Our target is a bacterial protein of the SMI1/KNR4 family, or possibly one domain of it.

Here is its sequence: MEPSKIDPAWPNALRWFLSQGLTRFTPWHFLSDASDFAFASRAFQREDVSGDEVFVFARRQDRDDFAGLLIVDGRITDRVVYFHPVFADSSQPSPRTWNIVCDVYEDVFEFVKARVIEDMKECALDEDAADL

The site is built from loops and neighbouring stretches of helix and strand, and it is rich in charged side chains.

We start from this helical minibinder of 83 residues: SNAEIEAEVKAIYRSIAPKLTPEERELAREVKLRFKRALRGHPGQLFVFRRIEDFILSAGRGNPEAFAPLLRIARAKIRELEQ

Modelled complex:
């Protein structure tokens, strides 16, 4: 990510990956711009039973899975929320009747270690690197 | 069969990828990955293939001819599931 676009208020773990350009982990991609995944942040707040806010920083390319940092009292925290929104018809109010959270991680390093690396390994079993 | 569809999508990707810009190739790769995931995990779920169709229409907007073969496959799968 361009250094001037990295907000110094973001957790250091996220900024660590972004500042080094460590953002392409097929099937997972991290944001290139702060607004890239704002639509998914809105989907979480609309759909999840909690009504919590997240700052989405990563998207899984092969399906609609996202990872966001939980926002508490207007501050982006280290806690990673991995979730799957359905993108329900926006013409109807969301009832927030179910939990769309798949898993939670203490920070971006743990998310990468426990989710991203495993998903990369799984993807690499039947995708050739030449096709990336 | 779903395995045949997956193989066809992969073959199309390999045929078009050298002719695409780096940005377009990234989008085409994403289409291929979405097809593979859908065909292996959610092969009977119409809304999953509708999402793939929508993604191709958006991602291929700047080069609709190159993405047209992938779009046709998504639409064929959608028609199959609608019967």
């Amino acid at each position: 990510m361009e250094p001037s676009k990295i907000d110094p208020a973001w957790p250091n773990a996220l900024r660590w990956f972004l500042s080094q350009g460590l953002t392409r982990f097929t099937p997972w991609h991290f944001l290139s711009d702060a607004s890239d995944f704002a639509f998914a942040s809105r989907a979480f707040q609309r759909e999840d039973v909690s009504g919590d806010e997240v700052f989405v920083f990563a998207r899984r390319q092969d399906r609609d899975d996202f990872a966001g940092l939980l926002i508490v009292d207007g501050r982006i925290t280290d806690r990673v929320v991995y979730f799957h929104p359905v993108f329900a018809d926006s013409s109807q109010p969301s009832p927030r009747t179910w939990n769309i959270v798949c898993d939670v991680y203490e920070d971006v390093f743990e998310f990468v270690k426990a989710r991203v690396i495993e998903d990369m390994k799984e993807c690499a079993l039947d995708e050739d690197a030449a096709d990336l | 069969s779903n395995a045949e569809i997956e193989a066809e999508v992969k073959a199309i990707y390999r045929s078009i990828a050298p002719k695409l810009t780096p940005e377009e190739r990234e989008l085409a790769r994403e289409v291929k990955l979405r097809f593979k995931r859908a065909l292996r995990g959610h092969p009977g779920q119409l809304f999953v293939f509708r999402r793939i169709e929508d993604f191709i229409l958006s991602a291929g907007r700047g080069n609709p001819e190159a993405f047209a073969p992938l779009l046709r496959i998504a639409r064929a799968k959608i028609r199959e599931l609608e019967q």

The binder's second helix makes most of the contact. It faces the target's segment from Arg59 to Asp64, and an acidic stretch that includes Asp126, Glu127 and Asp131. Every structure and binding effect here is predicted by computation, not measured. Mutations are always in the binder, and are made on the best version so far, the working design.

We begin with p.Ser15Glu, p.Glu23Arg and p.Arg29Phe, and predicted affinity rises sharply. Binder Arg29 sits near the target's Arg24, positive against positive. Phenylalanine removes that pairing and rests against target Glu127 and Asp131 as well as Leu132. Positions 15 and 23 make no lasting contact, so the ring is the likeliest contributor, though it is not tested alone. All three mutations go forward.

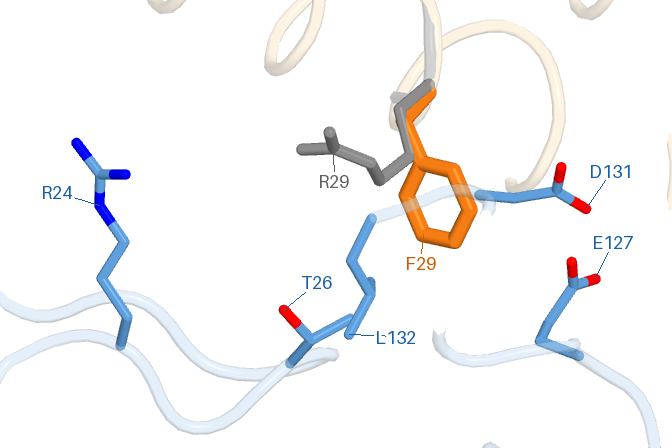
Here is p.Arg29Phe, with the old side chain gray, the new one orange, and target residues including Arg24, Glu127, Asp131 and Leu132 blue. Each close-up shows one of several predicted models, with close polar atoms joined by dashes; a bond that most other predictions lack is treated as absent in the text.

Next come p.Arg25Tyr and p.Leu33His, which are predicted to be very harmful. In the working design, Arg25 hydrogen bonds to the target backbone from Ala130 to Leu132, and Leu33 lies against target Asp62 and Glu127. The variant cannot be placed reliably, so we cannot say what replaces those contacts.

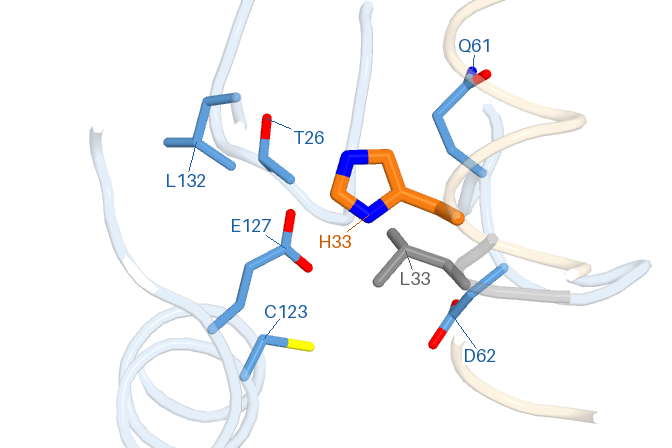
This is p.Leu33His near target Asp62, Cys123 and Glu127.

With p.Glu30Leu and p.Phe47Arg, predicted affinity is essentially unchanged. Binder position 30 gives up a salt bridge to target Arg59 and gains packing against target His29, perhaps an even trade. Arg47 only grazes target Val86, where the phenylalanine made fuller contact. We keep the working design.

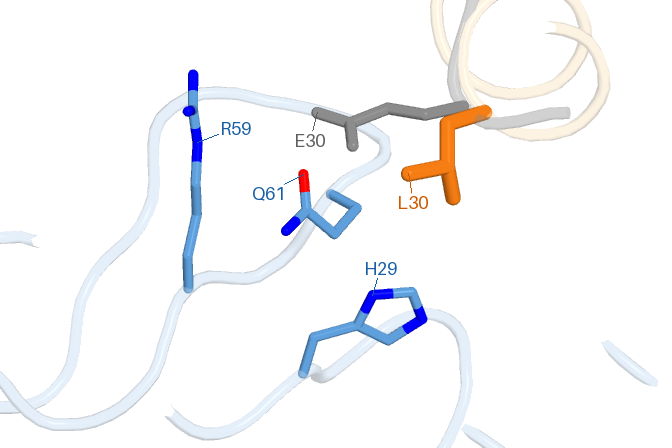
Target His29, Arg59 and Gln61 are shown around p.Glu30Leu.

Now take p.Ser1Gly and p.Arg37Tyr. The modelled interface improves. Binder Arg37 forms a salt bridge with target Asp62, but also lies near target Arg60 and Arg63. Tyrosine keeps the packing against Asp62 and Arg63 without the charge, so relief from repulsion may outweigh the lost bridge. Position 1 has no stable contact. Both mutations are kept.

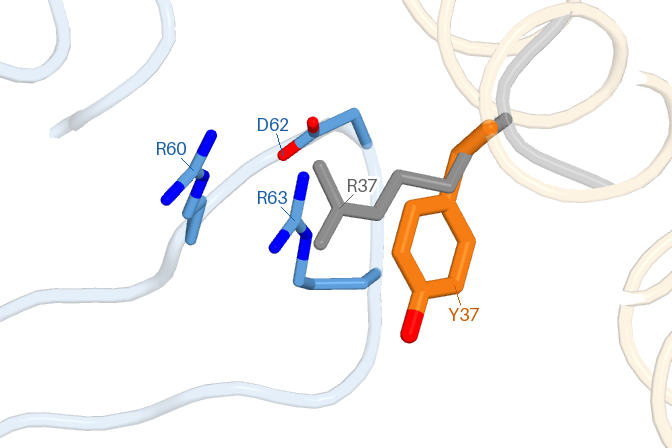
We see p.Arg37Tyr beside target Arg60, Asp62 and Arg63.

The combination p.Glu15Ser, p.Phe29Arg and p.Tyr37Arg is predicted to destabilize the complex greatly. These restore starting residues, putting Arg29 back near target Arg24, and Arg37 near target Arg60 and Arg63. That supports our reading that positive charge is unwelcome at these spots.

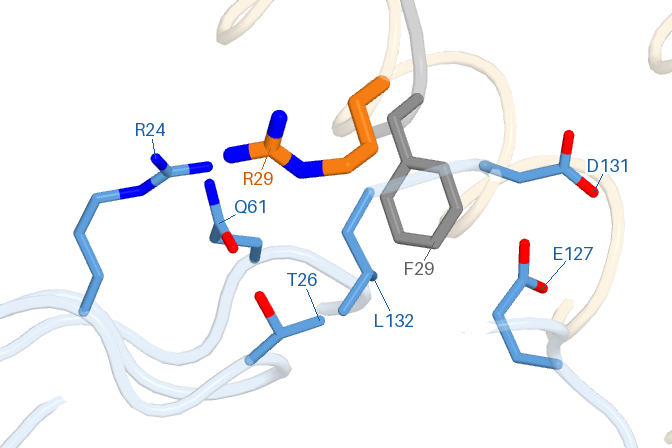
Here p.Phe29Arg appears with target Arg24, Glu127, Asp131 and Leu132.

What about p.Glu26Gln, p.Leu33Phe and p.Lys36Leu? Predicted affinity falls steeply. Binder position 26 loses its salt bridge to target Arg24, and position 36 loses those to target Asp126 and Glu127. Phe33 touches more of the target than leucine does, but apparently cannot compensate, and may carry its own cost.

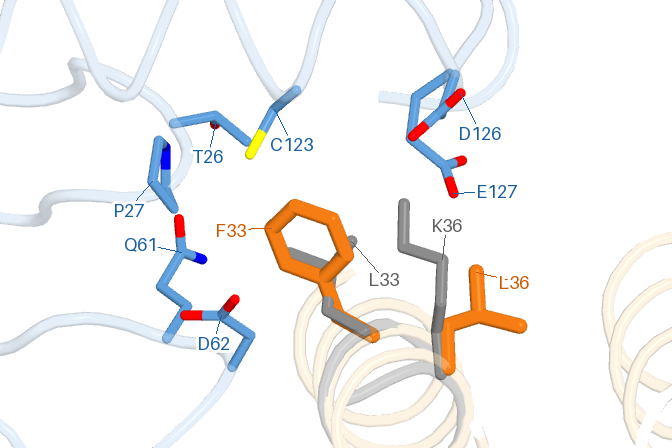
Mutations p.Leu33Phe and p.Lys36Leu are drawn with target Asp62, Cys123, Asp126 and Glu127.

With p.Tyr13His, p.Phe29Arg and p.Leu33Asn, the modelled interface deteriorates badly. Binder Tyr13 hydrogen bonds to the backbone of target Asp131, whereas histidine makes no lasting contact. Asp131 also loses the binder's Phe29 ring and Arg14 salt bridge, while Asn33 no longer reaches target Glu127. That whole side seems to loosen.

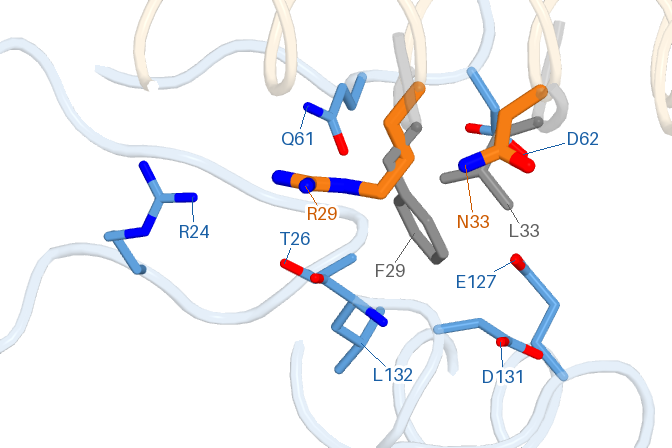
This view shows p.Phe29Arg and p.Leu33Asn with target Arg24, Asp62, Glu127 and Asp131.

Our next design carries p.Arg34Ser, p.Lys36Arg and p.Phe55Met, a set predicted to be very harmful. Ser34 keeps a hydrogen bond to the backbone of target Gln61, but loses arginine's packing against Asp62 and its salt bridge to Asp64. Arg36 gains a bridge to target Asp62 while approaching the positive Arg60. Binder position 55 loses only a glancing contact.

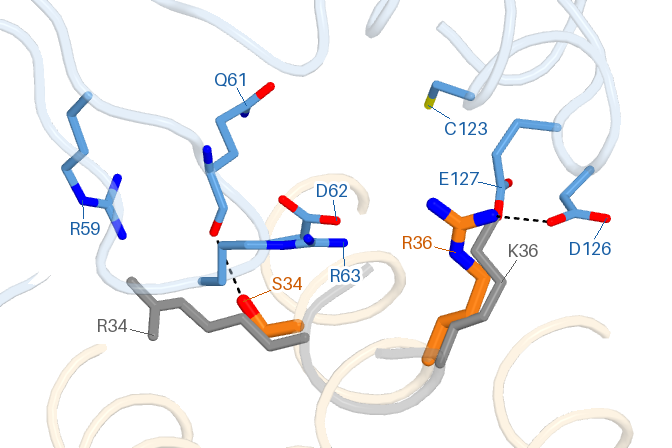
Target Gln61, Asp62, Asp126 and Glu127 accompany p.Lys36Arg and p.Arg34Ser.

Pair p.Glu26Leu with p.Glu30Met, and predicted affinity falls a long way. Both new side chains lie against target His29, but the salt bridges to target Arg24 and Arg59 are gone. Since leucine at binder position 30 was tolerated, losing Glu26 is the more suspect change.

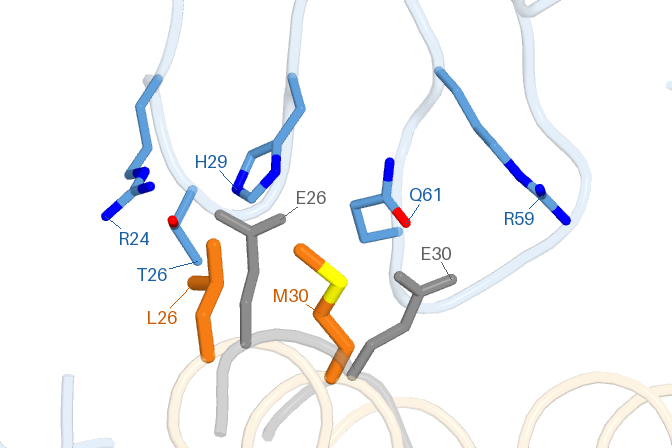
Here are p.Glu26Leu and p.Glu30Met near target Arg24, His29 and Arg59.

Together, p.Glu30Asn, p.Leu33Phe and p.Arg51Lys are predicted to destabilize the complex severely. Asn30 hydrogen bonds to target Gln61 but gives up the bridge to Arg59. Lys51 still pairs with target Asp64, yet loses arginine's contact with Phe87. Binder Phe33 again spreads across more surface, and we cannot separate the three effects.

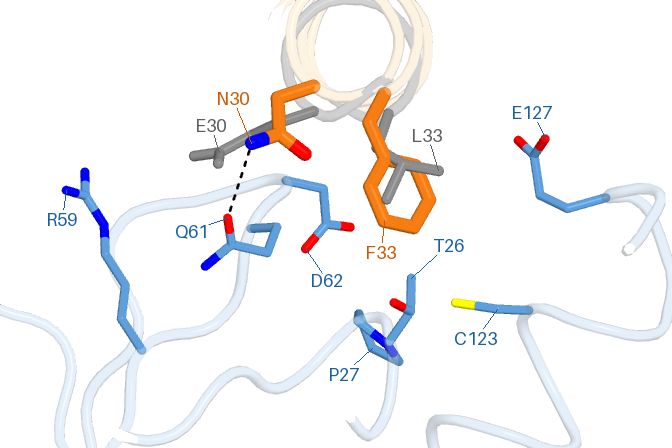
We see p.Leu33Phe and p.Glu30Asn with target Arg59, Gln61, Asp62 and Cys123.

Consider p.Glu30Tyr, p.Leu33Phe and p.Arg40His. Predicted affinity falls sharply. The mutations remove the binder charges that pair with target Arg59 and Asp126, and introduce rings along one helix. No dependable arrangement of the complex emerges, so crowding is only a guess.

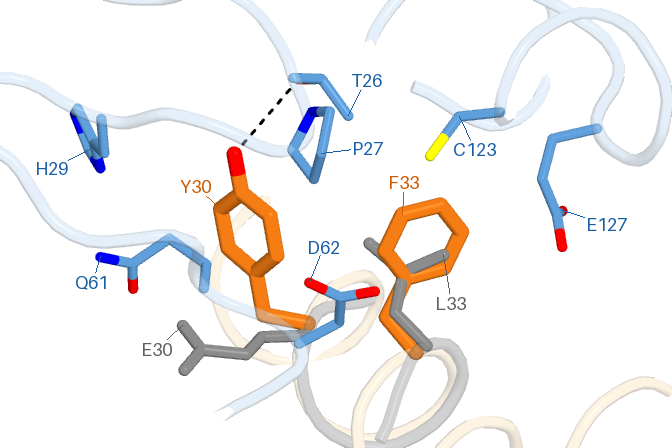
Mutations p.Leu33Phe and p.Glu30Tyr appear beside target His29, Gln61, Asp62 and Glu127.

With p.Arg14Met, p.Glu26Pro and p.Leu33Phe, the modelled interface deteriorates, though less drastically. The salt bridges to target Asp131 and Arg24 disappear, while binder Phe33 makes its broader contacts. Proline also lacks the backbone hydrogen that helices use for bonding, although that matters less near the start of a helix.

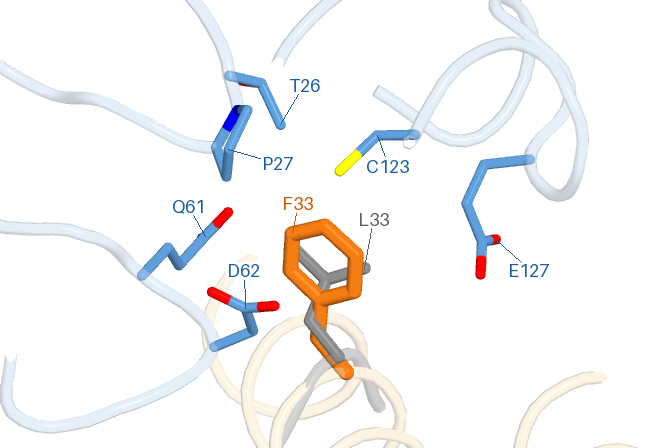
This is p.Leu33Phe among target Thr26, Pro27, Gln61, Asp62, Cys123 and Glu127.

Now p.Glu30Phe, p.Phe47Ala and p.Glu80Arg, which are predicted to be helpful. Phe30 gives up the bridge to target Arg59 and lies against His29 and Gln61. Nearby, binder Leu33 reaches target Cys123, and binder Arg34 adds a hydrogen bond to the backbone of target Arg63. Positions 47 and 80 have no stable contact. The ring may fit especially well, but Leu30 touched the same residues without a net gain, so contacts alone do not settle it. All three mutations enter the working design.

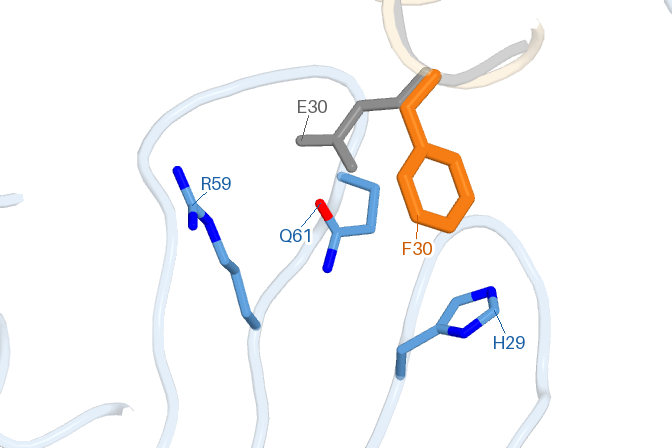
Here p.Glu30Phe is shown with target His29, Arg59 and Gln61.

From there, p.Arg25Glu, p.Phe30Tyr and p.Arg34Gln make predicted affinity fall steeply. In the working design, Arg25 holds the backbone of target Ala130 and Leu132, while Arg34 engages the target from Gln61 to Asp64. Losing those arginines is a plausible cause, but the variant's placement is too uncertain to tell.

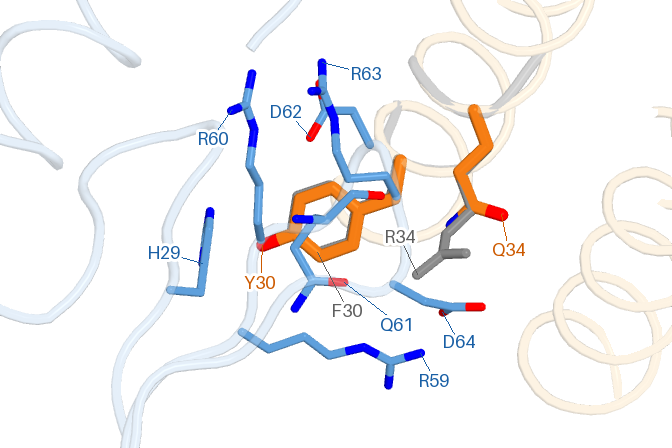
Overlaid on the earlier design's pose, p.Arg34Gln and p.Phe30Tyr appear with target His29 and Arg59 through Asp64.

The pair p.Leu33Phe and p.Phe55Met is predicted to be strongly destabilizing. Binder Leu33 nestles among target Asp62, Cys123 and Glu127, whereas Phe55 only brushes the target. The variant has no trustworthy pose. Every design with Phe33 has lost ground, suggesting the ring is too bulky, although position 55 could matter to the binder's own fold.

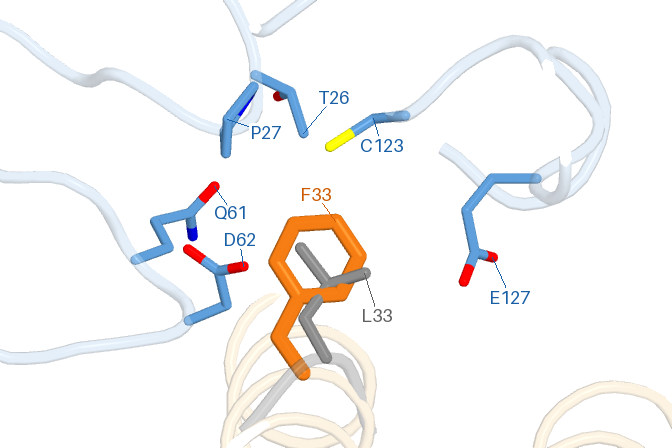
Target Asp62, Cys123 and Glu127 are drawn around p.Leu33Phe.

Then we have p.Arg14Glu, p.Leu33Ile and p.Arg34Tyr, and a large fall in predicted affinity. An acid replaces the partner of target Asp131, and tyrosine cannot form the salt bridge to target Asp64. We are reasoning from the old contacts, because the new ones cannot be assigned with confidence.

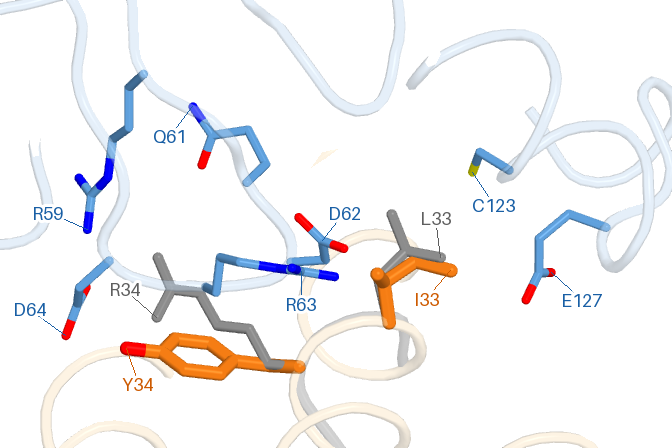
Here p.Arg34Tyr and p.Leu33Ile are superimposed on the earlier design's pose, beside target Asp62, Asp64, Cys123 and Glu127.

Under p.Arg23Tyr, p.Phe30Lys and p.Arg34Gln, the modelled interface deteriorates markedly. Lys30 hydrogen bonds to target Gln61 but leaves His29. Gln34 keeps only its packing against target Asp62, without arginine's backbone hydrogen bonds or salt bridge, probably a substantial loss. Binder position 23 has no lasting contact either way.

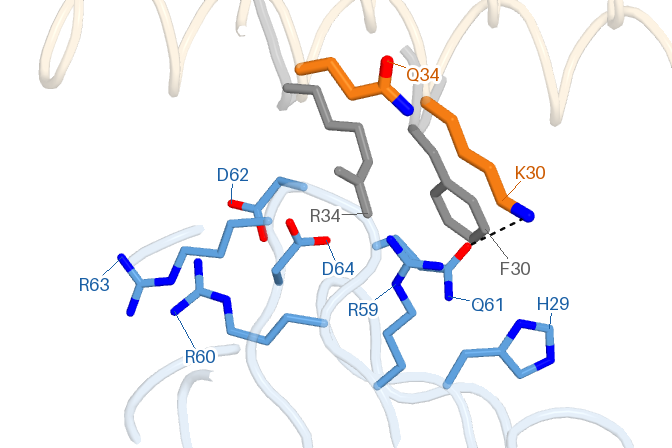
This view places p.Arg34Gln and p.Phe30Lys with target His29, Gln61, Asp62 and Asp64.

How about p.Phe30Gln, p.Arg34Glu and p.Tyr37Phe? They are predicted to be very harmful. Glu34 turns a repulsion with target Arg59 into a salt bridge, but abandons the target loop from Gln61 to Asp64. The binder shifts, its Leu33 leaves target Cys123 and Glu127, and its Arg40 loses target Asp126. Fixing a local charge mismatch apparently cannot repay all that.

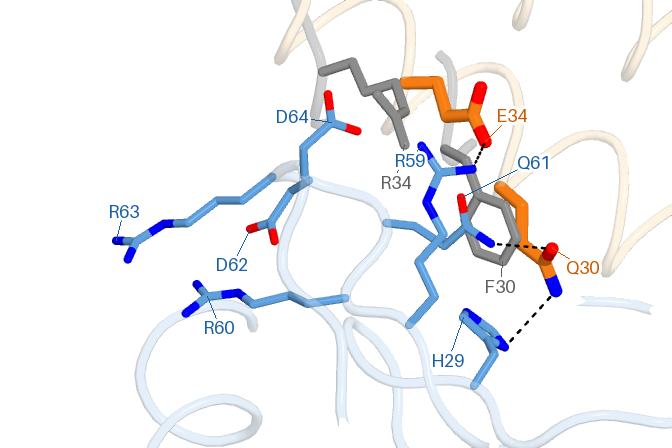
We see p.Arg34Glu and p.Phe30Gln with target His29 and Arg59 through Asp64.

With p.Leu33Lys and p.Arg51Pro, predicted affinity falls sharply. Lys33 keeps leucine's neighbours and adds salt bridges to target Asp62 and Glu127, though partly burying a charge can be costly. Pro51 loses the contacts with target Asp64 and Phe87, and may disturb the binder's third helix.

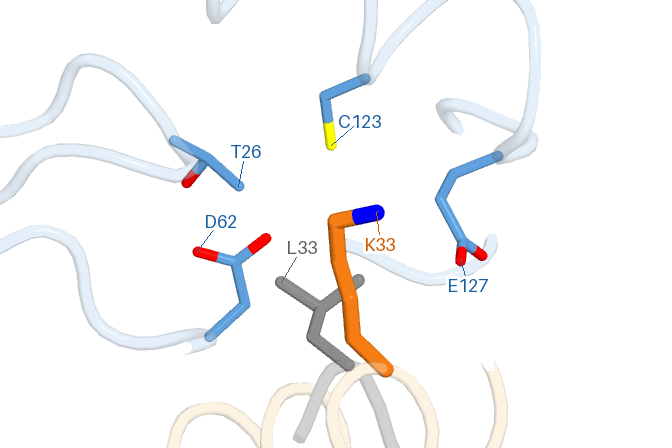
Here is p.Leu33Lys among target Thr26, Asp62, Cys123 and Glu127.

The best design overall is therefore the one that introduces Phe30, and its predicted affinity is far above the start. It carries p.Ser1Gly, p.Ser15Glu, p.Glu23Arg, p.Arg29Phe, p.Glu30Phe, p.Arg37Tyr, p.Phe47Ala and p.Glu80Arg.

Its sequence is: GNAEIEAEVKAIYREIAPKLTPRERELAFFVKLRFKYALRGHPGQLAVFRRIEDFILSAGRGNPEAFAPLLRIARAKIRRLEQ

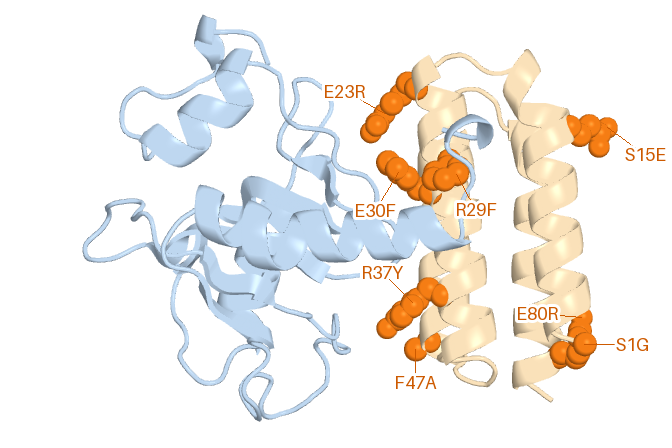
The whole final complex has the target in pale blue, the binder in pale orange, and side chains that differ from the start as orange spheres.

So what does this target want? The predictions favor uncharged aromatic side chains at three places on the binder's second helix: Phe29 against target Thr26, Glu127, Asp131 and Leu132, Phe30 against target His29 and Gln61, and Tyr37 against target Arg63. Between them, they favor the moderate size of Leu33.

Around that packing, they favor matched charges and hydrogen bonds. Binder Lys32, Lys36 and Arg40 meet the target's Asp126 and Glu127 patch, binder Arg34 and Arg51 pair with target Asp64, and binder Glu26 pairs with target Arg24. Binder Tyr13, Arg14 and Arg25 hold the target's stretch from Ala130 to Leu132.

Because the mutations come in groups, advice about single positions remains inference. Still, the predictions argue against arginine at binder positions 29 and 37, against rings or polar groups at 33, and against replacing Arg34. They also suggest that touching more of the target is no guarantee of a better design, especially when established salt bridges are the price.